Fitting a helical minibinder to a DUF4019 protein

The target is a DUF4019 domain-containing protein from Gammaproteobacteria. Its binding site combines a largely nonpolar surface of strands and helices with a short, alanine-rich loop and several charged side chains.

Target sequence: MKWVTVFLMSICSTLVYADSLLETSTEWLKLLDARAYRDGWNAAAPLLQSQVTEYEWATSVQAVRNPLGTLTARHLIKSTDHHELAAAPDGQYRILTFNSSFENKATATETVVLSKVNGQWLPAGYFVK

The binder is a three-helix protein of 67 residues, with the starting sequence: DPELAAIRRRYLIFFLGMLAQLQDENEEDAEEYRELYREFQEAQNDPEAMRRVAEKYDRFMDRFMNQ

The predicted pose of the binder on its target:
């Protein structure tokens, strides 16, 4: 009687780091969804923080998010690399685009801009239409 | 000048996110928006120029948001 020993080589050592940008963007968006706008500003890249105060950020994002109501769905639809973004400072940028739904807007497009700062990707822009 | 500062800040808060979305949807609109941003930068110390750029921005936003 032959015993066949099957060695299952565990490939758990190959961690997928490819979605760290999606995780970064989604965690930041959760702050906006919870209306924690000050936390959103504090987690942002220096580029965003140098342009506006924490109060101005919170007031402006609240003004565009409040009419939408509560988030009901969000799906990443595009993620692109940019070695520059015209009219922005030279740098590395990543743009993530989401198809999203809210209580008062069935179809919305959300865009998150990430800027690379000291080897770390930080939020530098937001827009929803 | 508090009014001019508020206009500039309103414009800058969403600039990068909006530009990124326009580049995906309509390059002609993206080009117009980049030009408006350059005009804002050039108008930093000129209150009359800043008001003119803010009016252009408001017209642009009205077209874009009402599509």

All structures here are models, and every effect on binding is a prediction drawn from them, not a measurement.

Helix 1 of the binder supplies most of the interface. Its I13 and F14 lie against the target's helical region, between V52 and V64, while L16, M18, A20 and Q21 meet the strands. F15 and L19, along with R34 and Y37 of helix 2, face the target loop that includes L85 and A87. Helix 3 reaches target F127 and K129. Each trial modifies the baseline, meaning the best design so far, and is judged against it.

Trial 1 makes the replacement G17Y in helix 1, which is predicted to be severely damaging. The glycine lies close over target T111, V113, G125, Y126 and F127, and with tyrosine the binder can no longer be placed reliably. The likely reason is that the helix approaches the strands too closely to admit a ring. G17 stays.

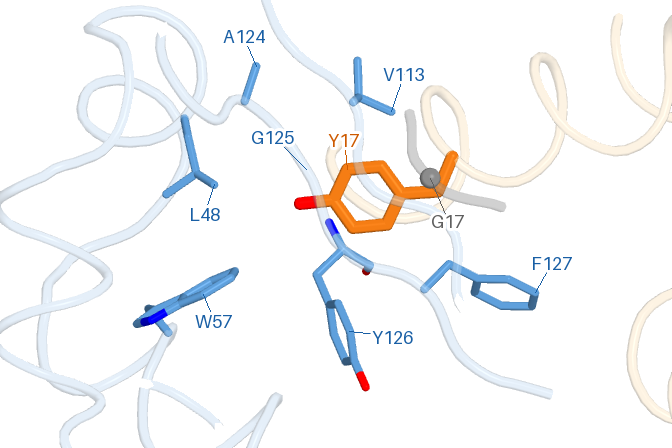
G17Y, with the old side chain in gray, the new one in orange and target residues, including V113, G125, Y126 and F127, in blue. Only one of the repeated predictions is pictured each time, with dashes for its possible hydrogen bonds; the text goes by what most predictions agree on, which may be fewer bonds.

Trial 2 introduces F64Y in helix 3, and the design comes out ahead in the prediction. Both rings rest against target F127 and K129, and both versions make a backbone hydrogen bond to K129. A hydroxyl may suit the polar surroundings of a lysine, but the unchanged contacts do not explain the gain. Y64 enters the baseline.

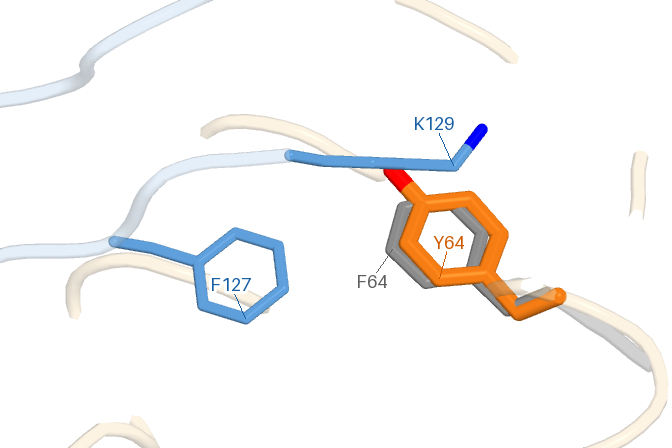
F64Y beside target F127 and K129.

With Y37L in trial 3, the modelled interaction gets stronger. The tyrosine on helix 2 sits against target A87, which the smaller leucine only grazes. On helix 1, R9 gains contact with target Q51, and F14 trades target F127 for W57. Less bulk beside the loop may let the binder settle better against the target's helices. L37 is carried forward.

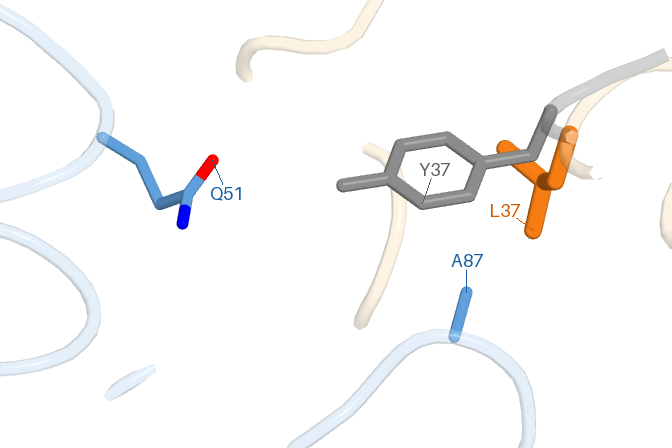
Y37L with target Q51 and A87.

Trial 4 combines I13V/F15Y in helix 1 and is predicted to be advantageous. Valine keeps the isoleucine's contacts with target V52, W57 and S60 but gives up E56. The ring at position 15 moves from target A87 to Q51, whose amide is a plausible neighbor for the more polar tyrosine. Binder L19 also shifts from target A86 to L85 and A87, while L16 leaves L85. Neither replacement can be credited alone, and both join the baseline.

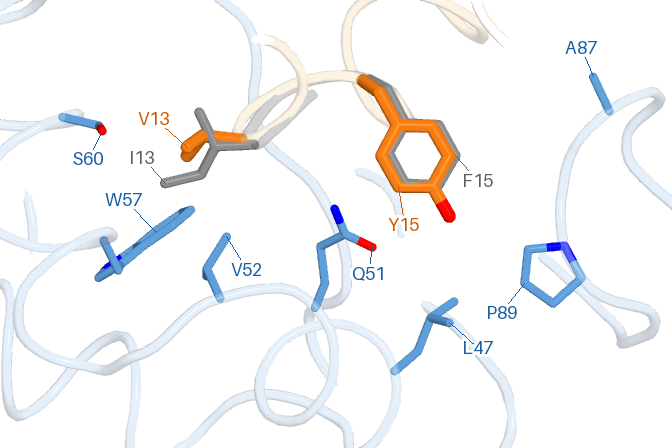
I13V/F15Y among target Q51, V52, W57, S60 and A87.

In trial 5, Q23K comes out behind in the prediction. The glutamine on helix 1 brushes target H82 and L85, whereas lysine finds no lasting partner. Binder Y15 gains a hydrogen bond to target Q51, but L16 loses target V113, and L19 loses L85 and A87. The lost nonpolar packing may outweigh the gains, and Q23 is retained.

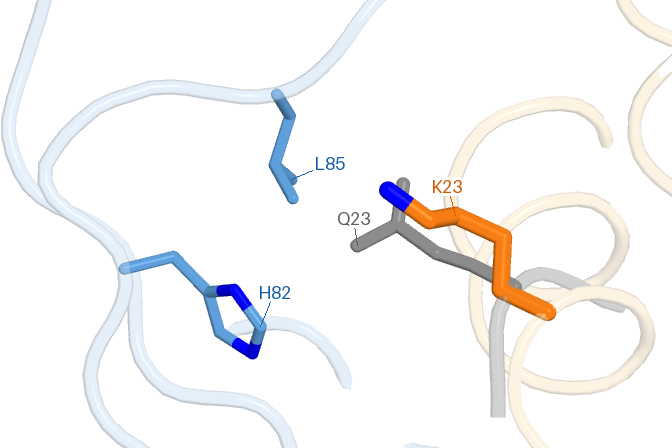
Q23K near target H82 and L85.

Trial 6 tests Y15R/L19Y, and the modelled interaction gets weaker. Position 15 leaves target Q51, and its arginine lies against A87 and hydrogen bonds to that residue's backbone. Position 19 exchanges target L85 and A87 for A86, while binder F14 and L16 lose target W57 and V113, respectively, and find other partners. A new hydrogen bond evidently does not ensure a better interface, although the effects of the two replacements cannot be separated. Neither is kept.

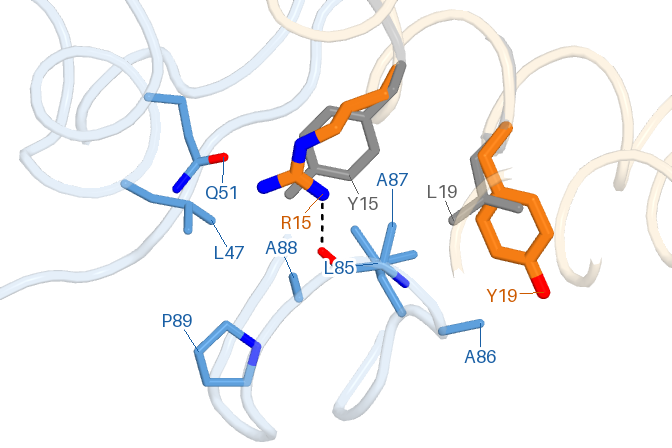
Y15R/L19Y with target Q51 and the loop from L85 to P89.

D24E, in trial 7, is predicted to be tolerated, with no clear change. Either acid at this helix 1 position lies against target K78 and forms a salt bridge with it. The flexible lysine can presumably accommodate the extra methylene of glutamate. The baseline keeps D24.

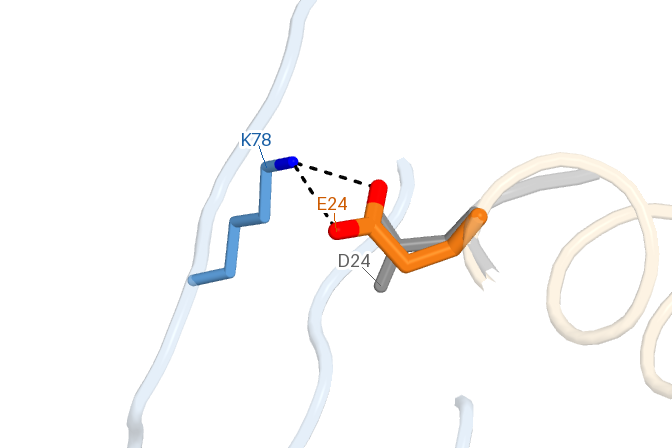
D24E opposite target K78.

Trial 8 places Q67M at the binder's C terminus and comes out level in the prediction. Neither glutamine nor methionine makes a persistent contact with the target, so the added nonpolar surface appears to have nothing to cover. The baseline is unchanged.

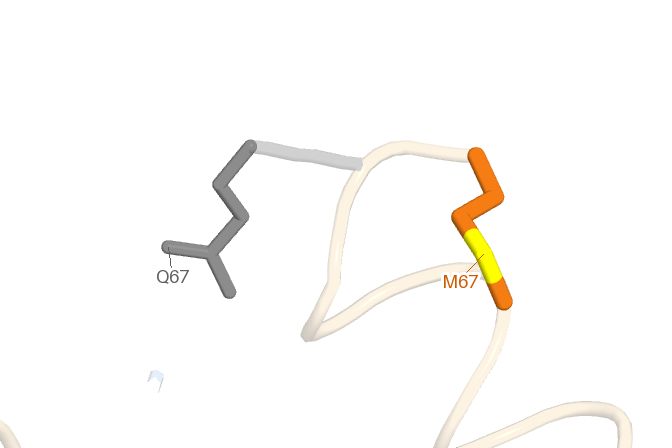
Q67M, with the old binder laid onto the new pose and no target residue near enough to draw.

Trial 9 pairs L19Y/Q23K, a combination predicted to be damaging. Tyrosine keeps the leucine's contact with target L85 but meets A86 in place of A87, and binder R34 also loses A87. Lysine again gives up the light contacts with target H82 and L85. Because Q23K alone causes a similar setback, this result says little about the tyrosine itself. The pair is dropped.

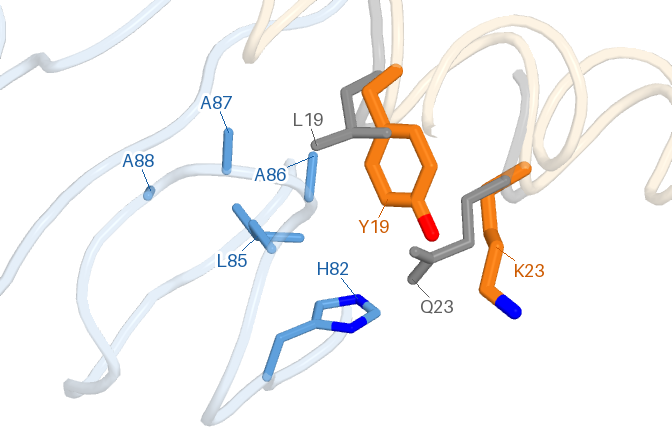
L19Y/Q23K beside target H82, L85, A86 and A87.

In trial 10, I7A/L12K comes out far behind in the prediction. Position 7 has no stable contact with the target before or after. L12, also on helix 1, skims target Q51, and lysine skims Q51 and V52. Elsewhere, binder F14 moves from target W57 to F127, L16 moves from V113 to L47, and L19 loses L85. The small local changes do not account for so large an effect, though either replacement might disturb how the helix is seated. Both are discarded.

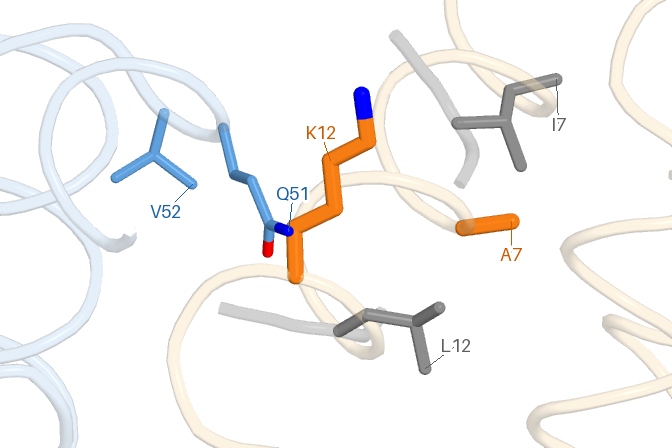
I7A/L12K with target Q51 and V52.

Trial 11 makes A20N in helix 1, and the modelled interaction holds about steady. Asparagine rests on target I95 as alanine does. Contacts with the target loop rearrange: binder Y15 gains a hydrogen bond to the backbone of A87, and L19 slides from L85 and A87 to A86. There seems to be room for a somewhat larger polar residue here, but no net benefit, so A20 remains.

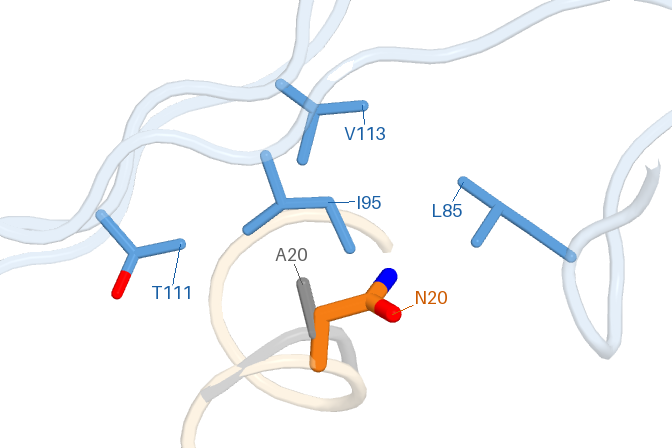
A20N among target L85, I95, T111 and V113.

With L19Y/L37Y in trial 12, the modelled interaction gets much weaker. Y19 keeps target A87 but loses L85, and the restored Y37 lightly touches Q51 instead of A87. Binder R9 loses its salt bridge to target E56, F14 loses W57, and Y15 loses Q51. Adding both rings near the loop may displace the binder, which would agree with the preference for leucine in trial 3. The share due to each is unknown, and both leucines stay.

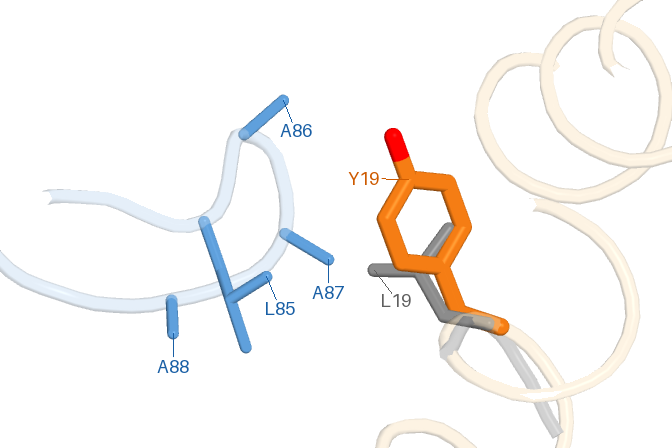
L19Y with target L85, A86, A87 and A88.

Trial 13 examines L12F, which is predicted to be strongly damaging. Phenylalanine presses against target Q51, which leucine only just reaches. However, binder F14 loses target W57, L16 exchanges V113 for L47, and L19 exchanges L85 for A86. The same losses accompany the design with lysine here in trial 10, suggesting that position 12 influences the seating of helix 1 despite making little contact itself. L12 is retained.

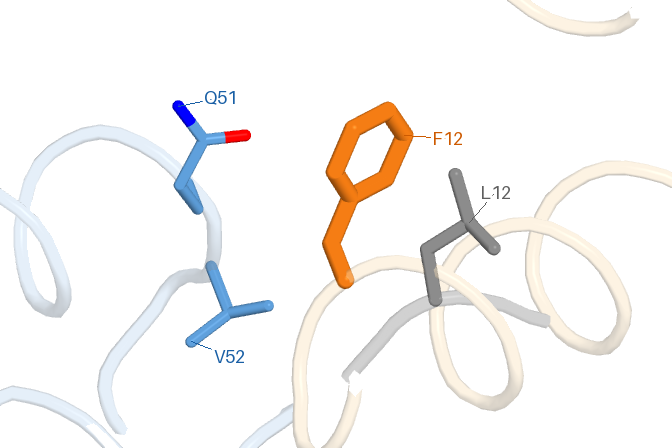
L12F next to target Q51 and V52.

Q21L, in trial 14, leaves the prediction essentially unchanged. Leucine preserves the glutamine's packing against target T109 and F127 and adds K129, but cannot supply its hydrogen bond to T111. Target K129 gains a salt bridge with binder E25, and its backbone hydrogen bond with Y64 gives way to one involving a side chain. These gains may offset the lost bond to T111. The baseline keeps Q21.

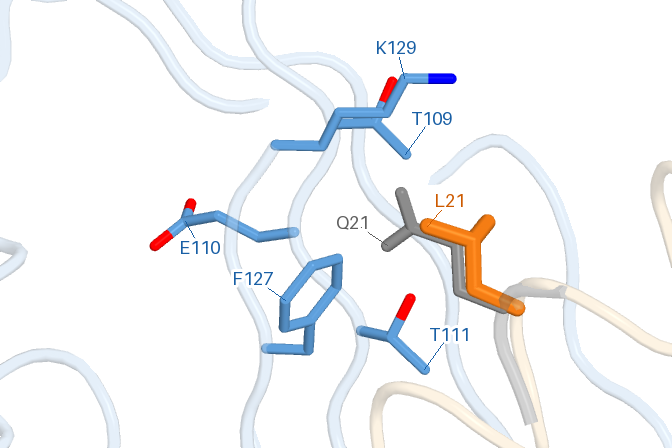
Q21L with target T109, T111, F127 and K129.

Trial 15 makes the reversal Y64F, and it is predicted to be tolerated, with little difference either way. The contacts with target F127 and K129 persist, including the backbone hydrogen bond, and binder E25 gains a salt bridge to K129. The advantage of tyrosine in trial 2 may therefore depend on the rest of the sequence, or be less secure than it first appears. Y64 stays in the baseline.

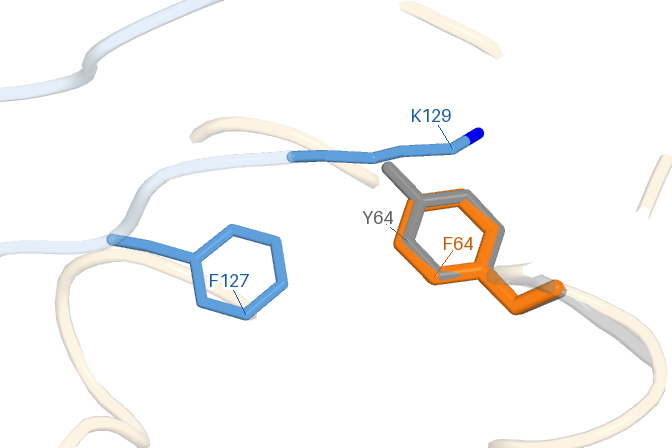
Y64F beside target F127 and K129.

In trial 16, M18A comes out about even in the prediction. Alanine still reaches target F127 from helix 1, suggesting that this contact needs little of the methionine's length. Binder Y15 gains a hydrogen bond to target Q51 and a contact with P89, while F14 trades W57 for F127 and L19 loses L85 and A87. These shifts appear to balance, and M18 remains.

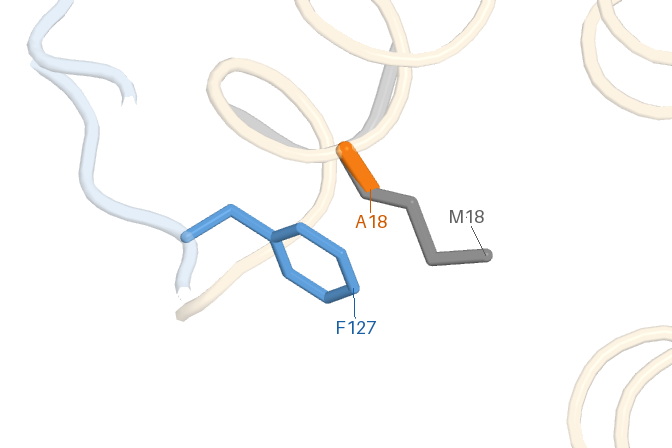
M18A next to target F127.

Trial 17 introduces G17F, and the design falls far behind in the prediction. Where glycine lies close to the target's strands, phenylalanine leaves no dependable model of the complex. Since the ring has this effect with or without a hydroxyl, bulk is the probable cause. G17 is kept.

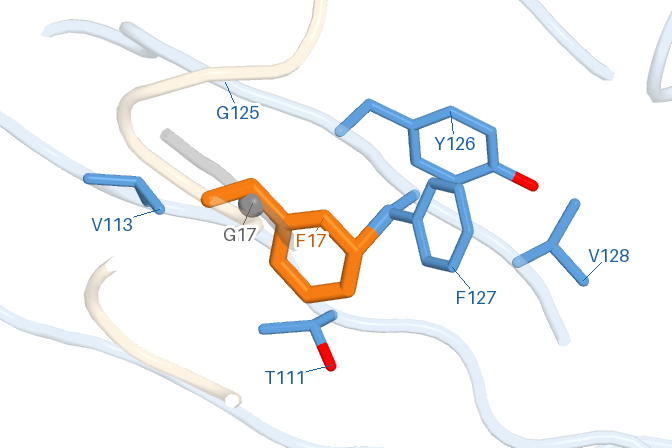
G17F with target T111, V113 and G125 through V128.

Trial 18 makes Y33L in helix 2, and the modelled interaction gets weaker. Neither residue engages the target consistently. Even so, binder F14 loses target W57 and L19 loses L85 and A87, while Y15 and L16 gain contacts with that loop. The effect is presumably indirect, perhaps through packing between the binder's own helices, but the contacts do not establish this. Y33 stays.

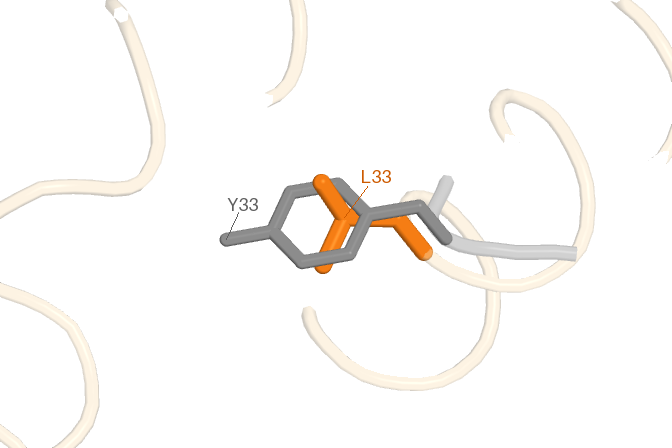
Y33L, with no target residue close enough to be drawn.

The best design overall is the baseline established in trial 4. It carries I13V/F15Y/Y37L/F64Y, has a confidently modelled interface, and comes out far ahead of the starting design in the prediction.

Final sequence: DPELAAIRRRYLVFYLGMLAQLQDENEEDAEEYRELLREFQEAQNDPEAMRRVAEKYDRFMDRYMNQ

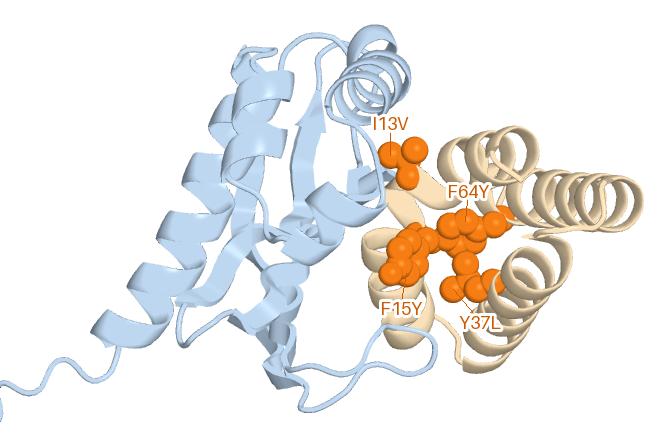
The final complex, with the target in pale blue, the binder in pale orange and side chains that differ from the start as orange spheres.

Against this target, the predictions favor a helix that lies close to the strands, with glycine at binder position 17 and nonpolar side chains around it. V13 and F14 cover the target's helical surface around W57, L16 meets V113 and A124, and L19 meets L85 and A87. The contacts of F14 with W57 and L19 with L85 often vanish in poorer designs, although trial 16 shows that their loss need not be costly. Complementary charges flank this patch, with binder R9 facing target E56 and either acid at position 24 facing K78. The models also favor leucine over tyrosine at binder position 37, and V13 and Y15 as a pair. An aromatic ring at position 64 covers target F127 and K129, with an uncertain preference for tyrosine.

Binder positions 18, 20, 21 and 67 are each predicted to accept the alternative tried. The predictions argue most strongly against a ring at position 17, phenylalanine at 12, and the pairs I7A/L12K and L19Y/L37Y. They also disfavor Q23K, Y33L and Y15R/L19Y. They thus favor keeping L12, Q23 and Y33, even though these binder residues make little or no direct contact with the target.